Researcher: The target is bacterial 4-hydroxy-tetrahydrodipicolinate synthase.

Target sequence: MPAIAGSWEIHMFRGSITAIVTPLDASGRVDLHALENLVNWQIEEGTQGLIPCGSTGESITLNNDERAAVIERVIKAANKRVPVIAGTGSSATWATIEATRQAEKLGADGVLVVTPAYNKPQQEGLYRHYAEVAKSTRLPVVLYNVPGRAAVNLLPETCARLSSEFKNIVAYKDAAANLEQTAQVMRLTKLTVLSGDDGLTFPMMAMGATGVISVASNVVPFAVRELVDACAARALDKARELHLKLLPLVNALFIETNPVPAKAALAALGRIEEHVRLPLAPLSDKSREALKKAMKEFGV

Starting minibinder: MTPEERIQQVTEAAKADLRARPPTGAVFQEVKNQLEPDLYALIAELRAEGYNIGDPDATNILLAADGQLYEEYRRLVKAA

Co-folded model of the target and the binder:
């Protein structure tokens, strides 16, 4: 039986969700076999949802055919065991709509739409952008606010305006690193809030977030799942212990721009080859030693 | 019964189903796939009975139940 729109959106926007990397082979081509293996491993380790072609997936350096291939392979490999929420954001509204329609055609369960980078739209521009995206699809839309990457901050009042007007704008990925702003989104909207900052998942879930769209879950999917489950169980002492144990690894995964350290960590675990696309460069030797130390101290 | 007790009863039935079967990923997925619609149906009943269960409350109910089922699955895998 099809759920009421709210029940349907609640089904997928919870728990430990991985913003999955895009593996590349030695020639720099997308490695769909490695990707499929990552998907299966993620699900086996307790991951509750997958996001291909987000920021962590290096979507900005993939062409349209590559993004389609990645999204399709993740959907196929997941085989309806977990929801697949495709990253479709772009700095141009028409391009965002085109990517969103493509993801819908491929069978994605929802879309994650990052704020436009570089062009710094005003709040009215952000409102109109997301309004056009919401009108272009029947899929649930996740608003993704990340001022550190986009140089623009989607404000709580704009979130409220969008969520009150569009029934398919249902969730908010919060990567603003500002708990006061998180609280204002929760106060002003009925959006499902997901942490977009691994280092803030515990406090955000204590305030009412329902999970995390995680970078760290690429490397330690079970540990992030444990943190989320402890938060959901209201086991505050256990959640705090897991949160604090995770922090050094979380910090090391952001010692350089994401996903450079995450791919280095996955390569050290033998899960992928360590390749990124220009203009990203391989992890520096100094950062590699810090990451190795943090991984050893965590026990991975 | 209180809403909390009814929710827990549905969750315990899923955990019991899991215990009665081999602890494989496929079995876990089958039990989870049944638990979620059962909880959605209960939430709809509770809302119809006049309980104030908002969308965040419903999400938390599902999240907590899923966590309990997964914890039981892990326990069974370790014991096998």
């Amino acid at each position: 039986m099809p759920a009421i729109a709210g029940s349907w959106e609640i089904h997928m926007f919870r728990g430990s969700i991985t913003a999955i990397v895009t593996p590349l082979d030695a020639s720099g081509r997308v490695d769909l076999h490695a990707l499929e293996n990552l998907v299966n491993w993620q699900i086996e380790e307790g991951t509750q949802g997958l996001i291909p072609c987000g920021s962590t997936g290096e979507s900005i350096t993939l062409n349209n055919d590559e993004r389609a291939a990645v999204i399709e392979r993740v959907i196929k490999a997941a085989n309806k065991r977990v929801p697949v929420i495709a990253g479709t954001g772009s700095s141009a509204t028409w391009a965002t709509i085109e990517a969103t329609r493509q993801a819908e055609k491929l069978g994605a369960d929802g879309v994650l739409v990052v704020t436009p980078a570089y062009n710094k739209p005003q709040q009215e521009g952000l409102y109109r952008h997301y309004a056009e995206v919401a009108k272009s699809t029947r899929l649930p839309v996740v608003l993704y606010n990340v001022p550190g990457r986009a140089a623009v901050n989607l404000l709580p009042e704009t979130c409220a305006r969008l969520s009150s007007e569009f029934k398919n704008i249902v969730a908010y990925k919060d990567a603003a690193a500002n708990l006061e702003q998180t609280a204002q989104v929760m106060r002003l909207t009925k959006l499902t809030v997901l942490s977009g900052d691994d280092g803030l998942t515990f406090p955000m879930m204590a305030m009412g977030a329902t999970g995390v769209i995680s970078v760290a879950s690429n490397v330690v999917p079970f540990a992030v799942r444990e943190l989320v489950d402890a938060c959901a169980a209201r086991a505050l002492d256990k959640a705090r212990e897991l949160h604090l144990k995770l922090l050094p690894l979380v910090n090391a995964l952001f010692i350089e721009t994401n996903p450079v350290p995450a791919k280095a960590a996955l390569a050290a675990l033998g899960r992928i080859e360590e390749h990124v696309r220009l203009p990203l460069a391989p992890l520096s030797d100094k950062s590699r030693e810090a990451l190795k130390k943090a991984m050893k101290e965590f026990g991975v | 019964m209180t809403p909390e007790e009814r929710i827990q009863q549905v969750t315990e039935a899923a955990k019991a189903d899991l215990r009665a079967r081999p602890p494989t990923g496929a079995v876990f997925q089958e039990v989870k796939n049944q638990l979620e619609p059962d909880l959605y149906a209960l939430i709809a009943e509770l809302r119809a009975e006049g309980y104030n269960i908002g969308d965040p409350d419903a999400t938390n109910i599902l999240l907590a139940a899923d966590g309990q089922l997964y914890e039981e699955y892990r326990r069974l895998v370790k014991a096998a």

Modeller: Every structure and change in binding here is predicted, not measured.

Researcher: What does V77->K do in the binder's third helix?

Modeller: It is expected to enhance affinity, and it joins the baseline. V77 has no lasting contact with the target, whereas the longer, positively charged lysine forms a salt bridge with target E44. That pairing probably helps, though binder K32 and T59 also gain hydrogen bonds, to the target's R81 backbone and H11 respectively.

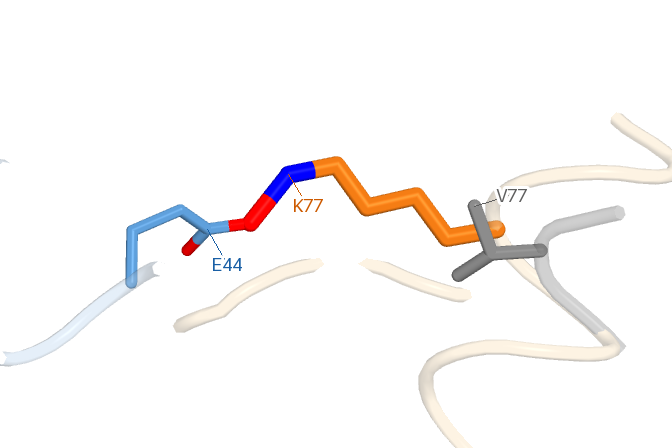
V77->K beside target E44, with the old side chain gray, the new one orange and the target residue blue. Only one of the repeated predictions is pictured each time, with dashes for its possible hydrogen bonds; the text follows the consensus of the predictions, so the two can differ.

Researcher: And L63->W, on the same helix?

Modeller: Predicted binding is greatly reduced, so leucine stays. L63 rests against target T210 and A232, while the tryptophan variant cannot be placed reliably. The double ring may be too bulky there.

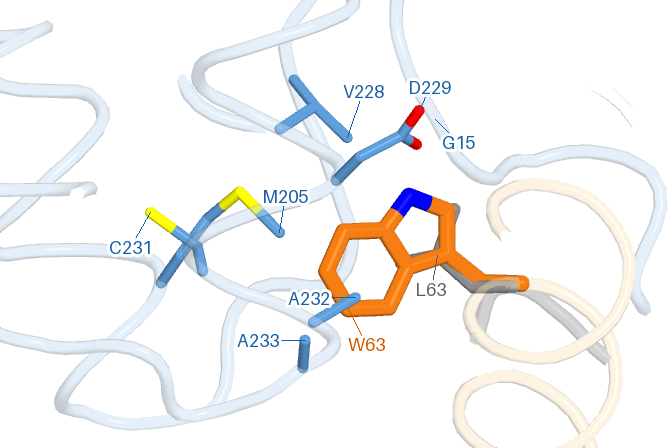
L63->W laid onto the baseline pose, near target G15, M205 and A232.

Researcher: What about G25->L, in the second helix?

Modeller: Predicted binding improves greatly, making this the baseline. Glycine makes no steady contact, and leucine only brushes target I43, E44 and R81. However, the binder shifts, bringing its N60, A64 and Y70 against target A232, A233 and E45 respectively, while the recent K32 and T59 hydrogen bonds disappear. The benefit may come from this repositioning, or from leucine steadying the helix.

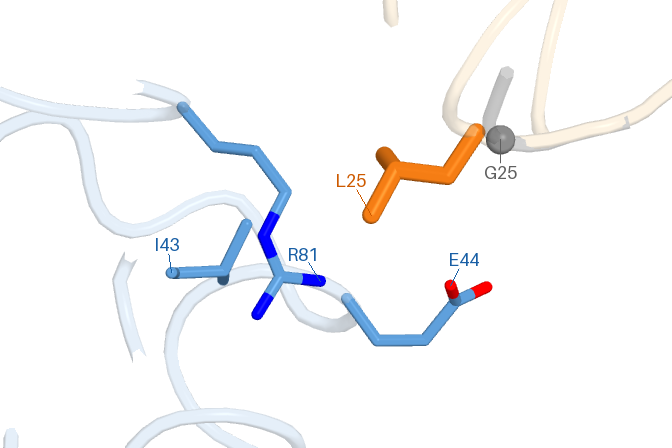
G25->L with target I43, E44 and R81.

Researcher: How does Y40->F fare, further along that helix?

Modeller: It is expected to reduce affinity and is dropped. In this baseline Y40 only grazes target R14. Phenylalanine, lacking the hydroxyl, settles against target I4 and H11, but binder N60 and A64 lose their hold on target A232 and A233. Those losses may outweigh the new contacts.

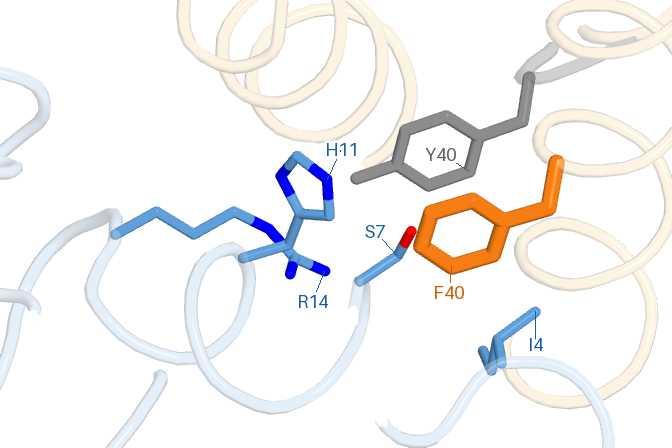
Y40->F with target I4, S7, H11 and R14.

Researcher: Back in the third helix, what happens with D66->P?

Modeller: A large reduction in affinity is expected, so D66 remains. Aspartate hydrogen-bonds to target Q48 and holds target R225 through both a salt bridge and a backbone hydrogen bond. With proline, no dependable binding arrangement emerges. It removes the charge and probably distorts the helix too.

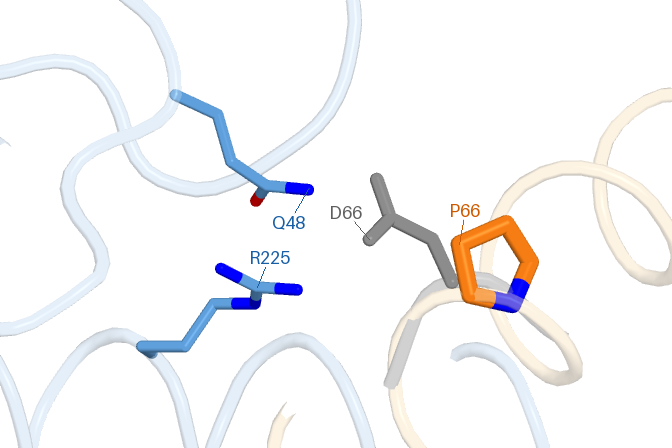
D66->P with target Q48 and R225.

Researcher: And N60->F, earlier in that helix?

Modeller: Predicted binding is reduced, and the baseline keeps asparagine. N60 touches target A232, while phenylalanine also reaches target G208, T210 and R234. Yet binder A64 loses contact with target A233. The ring may disturb the neighbouring fit, but the contacts do not clearly explain the result.

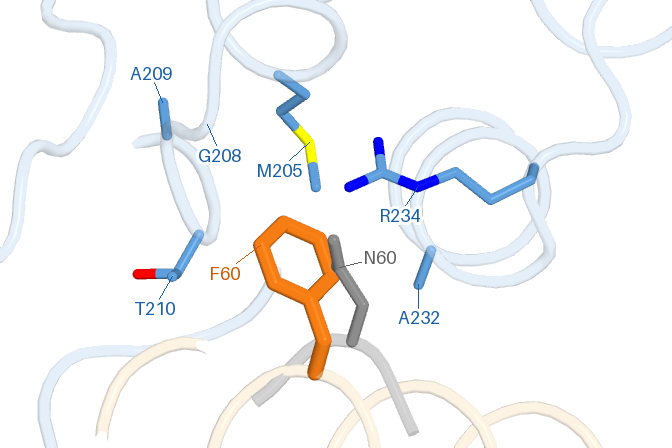
N60->F with target G208, T210, A232 and R234.

Researcher: What comes of F28->Y in the second helix?

Modeller: This step improves predicted binding and is carried forward. F28 has no persistent target contact, and tyrosine only just reaches target R225, while binder L62 eases away from target R14. A hydroxyl may suit the polar surroundings of an arginine, but so faint a contact leaves the cause uncertain.

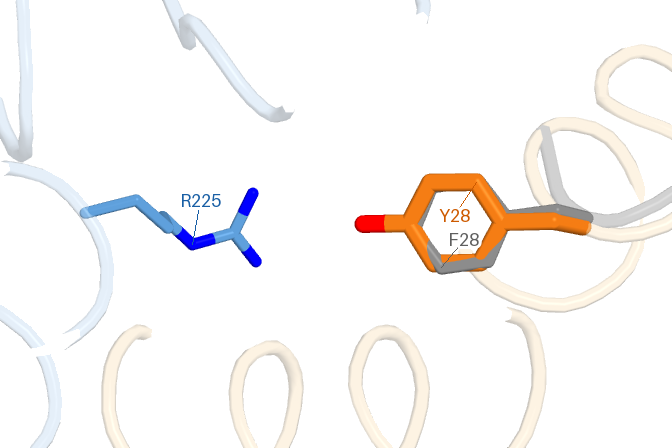
F28->Y with target R225.

Researcher: What about T59->S in the third helix?

Modeller: Predicted binding is essentially unchanged, so the baseline stands. Threonine lies against target R14 and T210, and serine, a methyl group smaller, keeps only T210. Binder L62 regains its packing against target R14, while binder Y40 loses a hydrogen bond to target H11. These changes may roughly cancel.

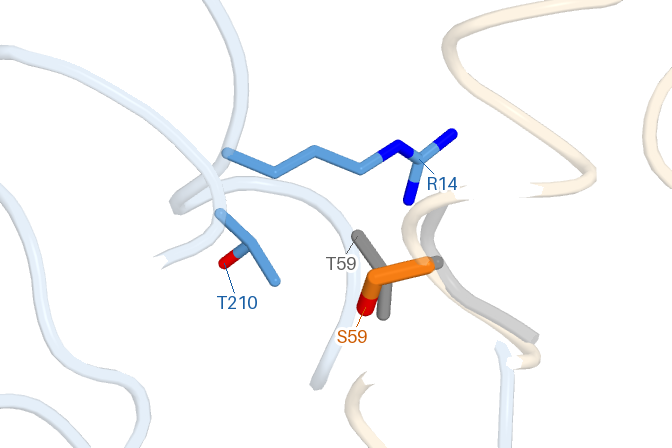
T59->S with target R14 and T210.

Researcher: How does G67->A do, in the middle of that helix?

Modeller: Affinity is expected to fall, so glycine is retained. G67 lightly touches target R225 and D229. Alanine presses against D229, and binder D66 loses its backbone hydrogen bond to target R225. Although alanine usually favors a helix, even a methyl group may hinder close approach here.

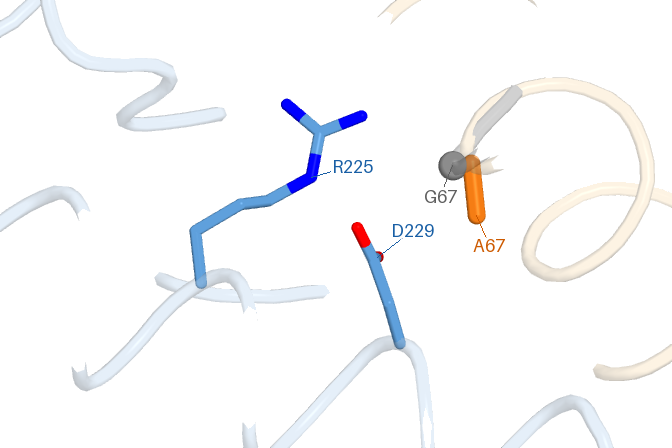
G67->A with target R225 and D229.

Researcher: And Y70->Q, a turn further on?

Modeller: It sharply reduces predicted binding and is set aside. Y70 hydrogen-bonds to the backbone of target E44, E45 and G46, and nestles against target E45, G46, F222 and R225. The glutamine variant has no trustworthy placement. Glutamine can form hydrogen bonds, but presumably cannot replace the ring's reach and broad surface.

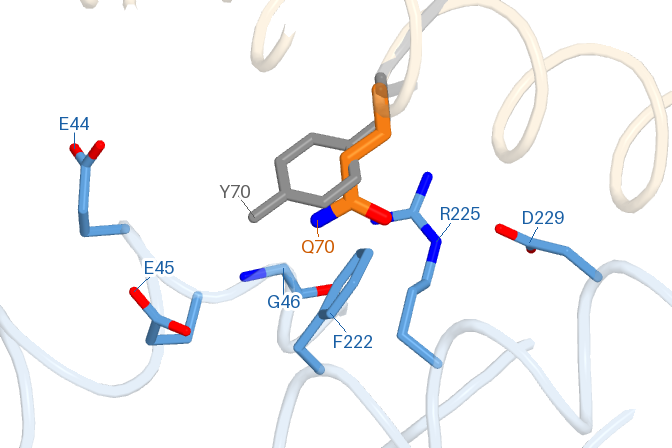
Y70->Q laid onto the baseline pose, near target E44, E45, G46, F222 and R225.

Researcher: What does L62->T do on the same helix?

Modeller: It leaves predicted binding about the same and is not adopted. Both leucine and the smaller, more polar threonine merely skim target R14, suggesting that this side chain contributes little in the baseline.

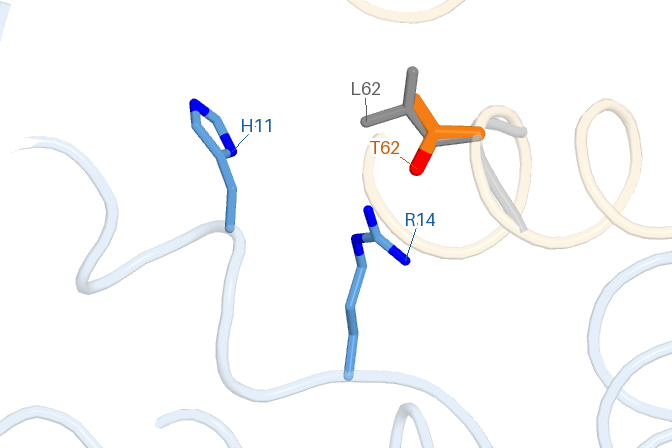
L62->T with target H11 and R14.

Researcher: And next door, L63->Y?

Modeller: Expected affinity drops steeply, so L63 stays. Leucine now fits against target R14, G15 and A232. Tyrosine keeps the first two but trades A232 for target I10. Binder E36 also loses its salt bridge to target R14, and binder Y40 its hydrogen bond and packing with target H11. As with tryptophan, a large aromatic seems a poor fit.

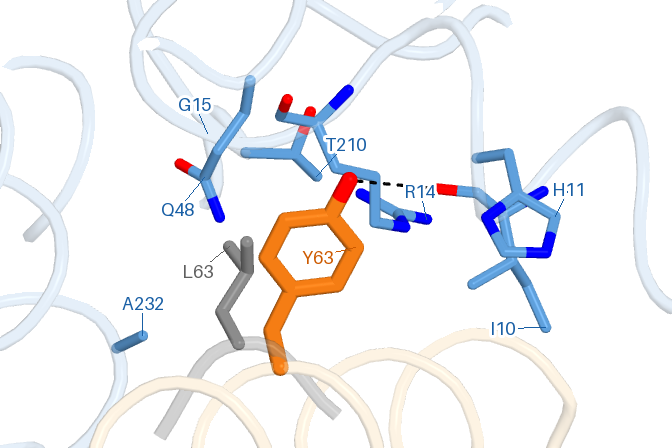
L63->Y with target I10, R14, G15 and A232.

Researcher: What about R74->W, further along the third helix?

Modeller: Predicted binding is much reduced, and arginine is kept. R74 forms a salt bridge with target E45 and leans on target F222. With tryptophan, the complex cannot be modelled with confidence. An aromatic ring could in principle pack against F222, but the lost charge pairing probably matters.

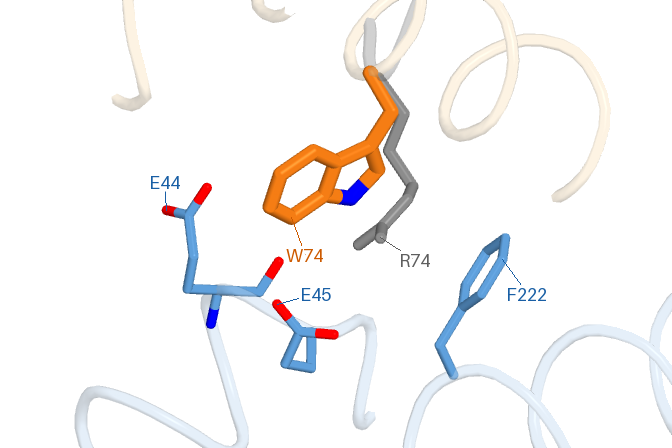
R74->W laid onto the baseline pose, near target E44, E45 and F222.

Researcher: How does G67->D fare?

Modeller: It is expected to reduce affinity severely, leaving the baseline as it is. Glycine sits just within reach of target R225 and D229, whereas aspartate yields no credible bound structure. Since alanine also lowers predicted binding, crowding is a plausible cause, perhaps compounded by repulsion from D229.

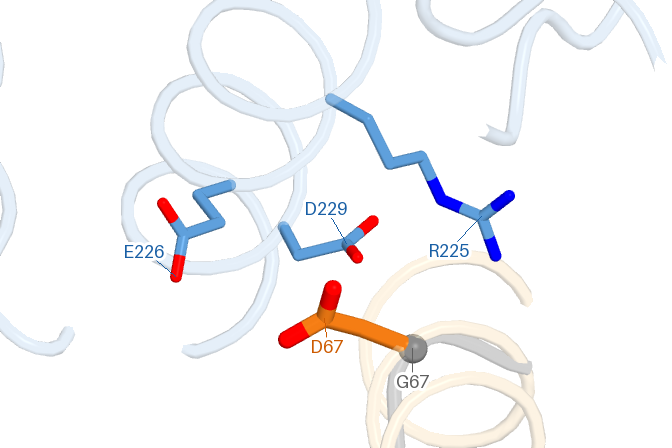
G67->D laid onto the baseline pose, near target R225, E226 and D229.

Researcher: Which design ranks best overall?

Modeller: The one combining V77->K, G25->L and F28->Y, whose predicted binding is greatly improved over the start, with a confidently modelled interface.

Its sequence is: MTPEERIQQVTEAAKADLRARPPTLAVYQEVKNQLEPDLYALIAELRAEGYNIGDPDATNILLAADGQLYEEYRRLKKAA

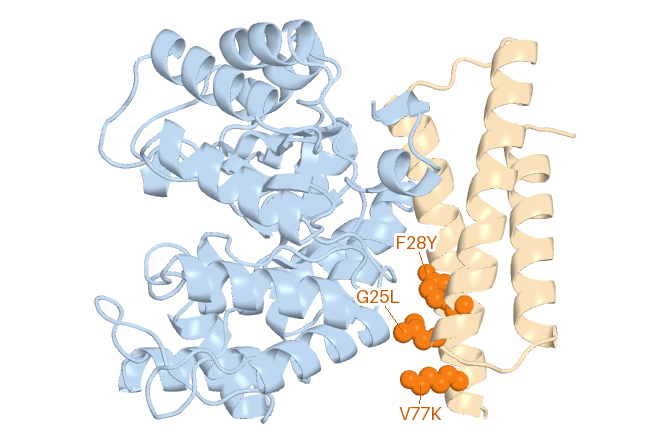
The final complex, with the target pale blue, the binder pale orange and side chains that differ from the start as orange spheres.

Researcher: So what does this target want from a binder?

Modeller: The predictions favor an interface carried mainly by the binder's third helix, with complementary charges: D66 for target R225, R74 for target E45 and K77 for target E44. They also favor tyrosine at binder position 70, for both packing and hydrogen bonds to the target backbone, a moderate aliphatic side chain such as leucine at 63, and glycine at 67.

On the binder's second helix, they prefer leucine at 25 and tyrosines at 28 and 40. In the final model, Y40 hydrogen-bonds to target H11 and binder E36 pairs with target R14, though no step tests E36 itself. Binder positions 59 and 62 tolerate the smaller residues tried. The predictions argue against large aromatics at 60, 63 and 74, proline at 66, glutamine at 70 and added bulk at 67.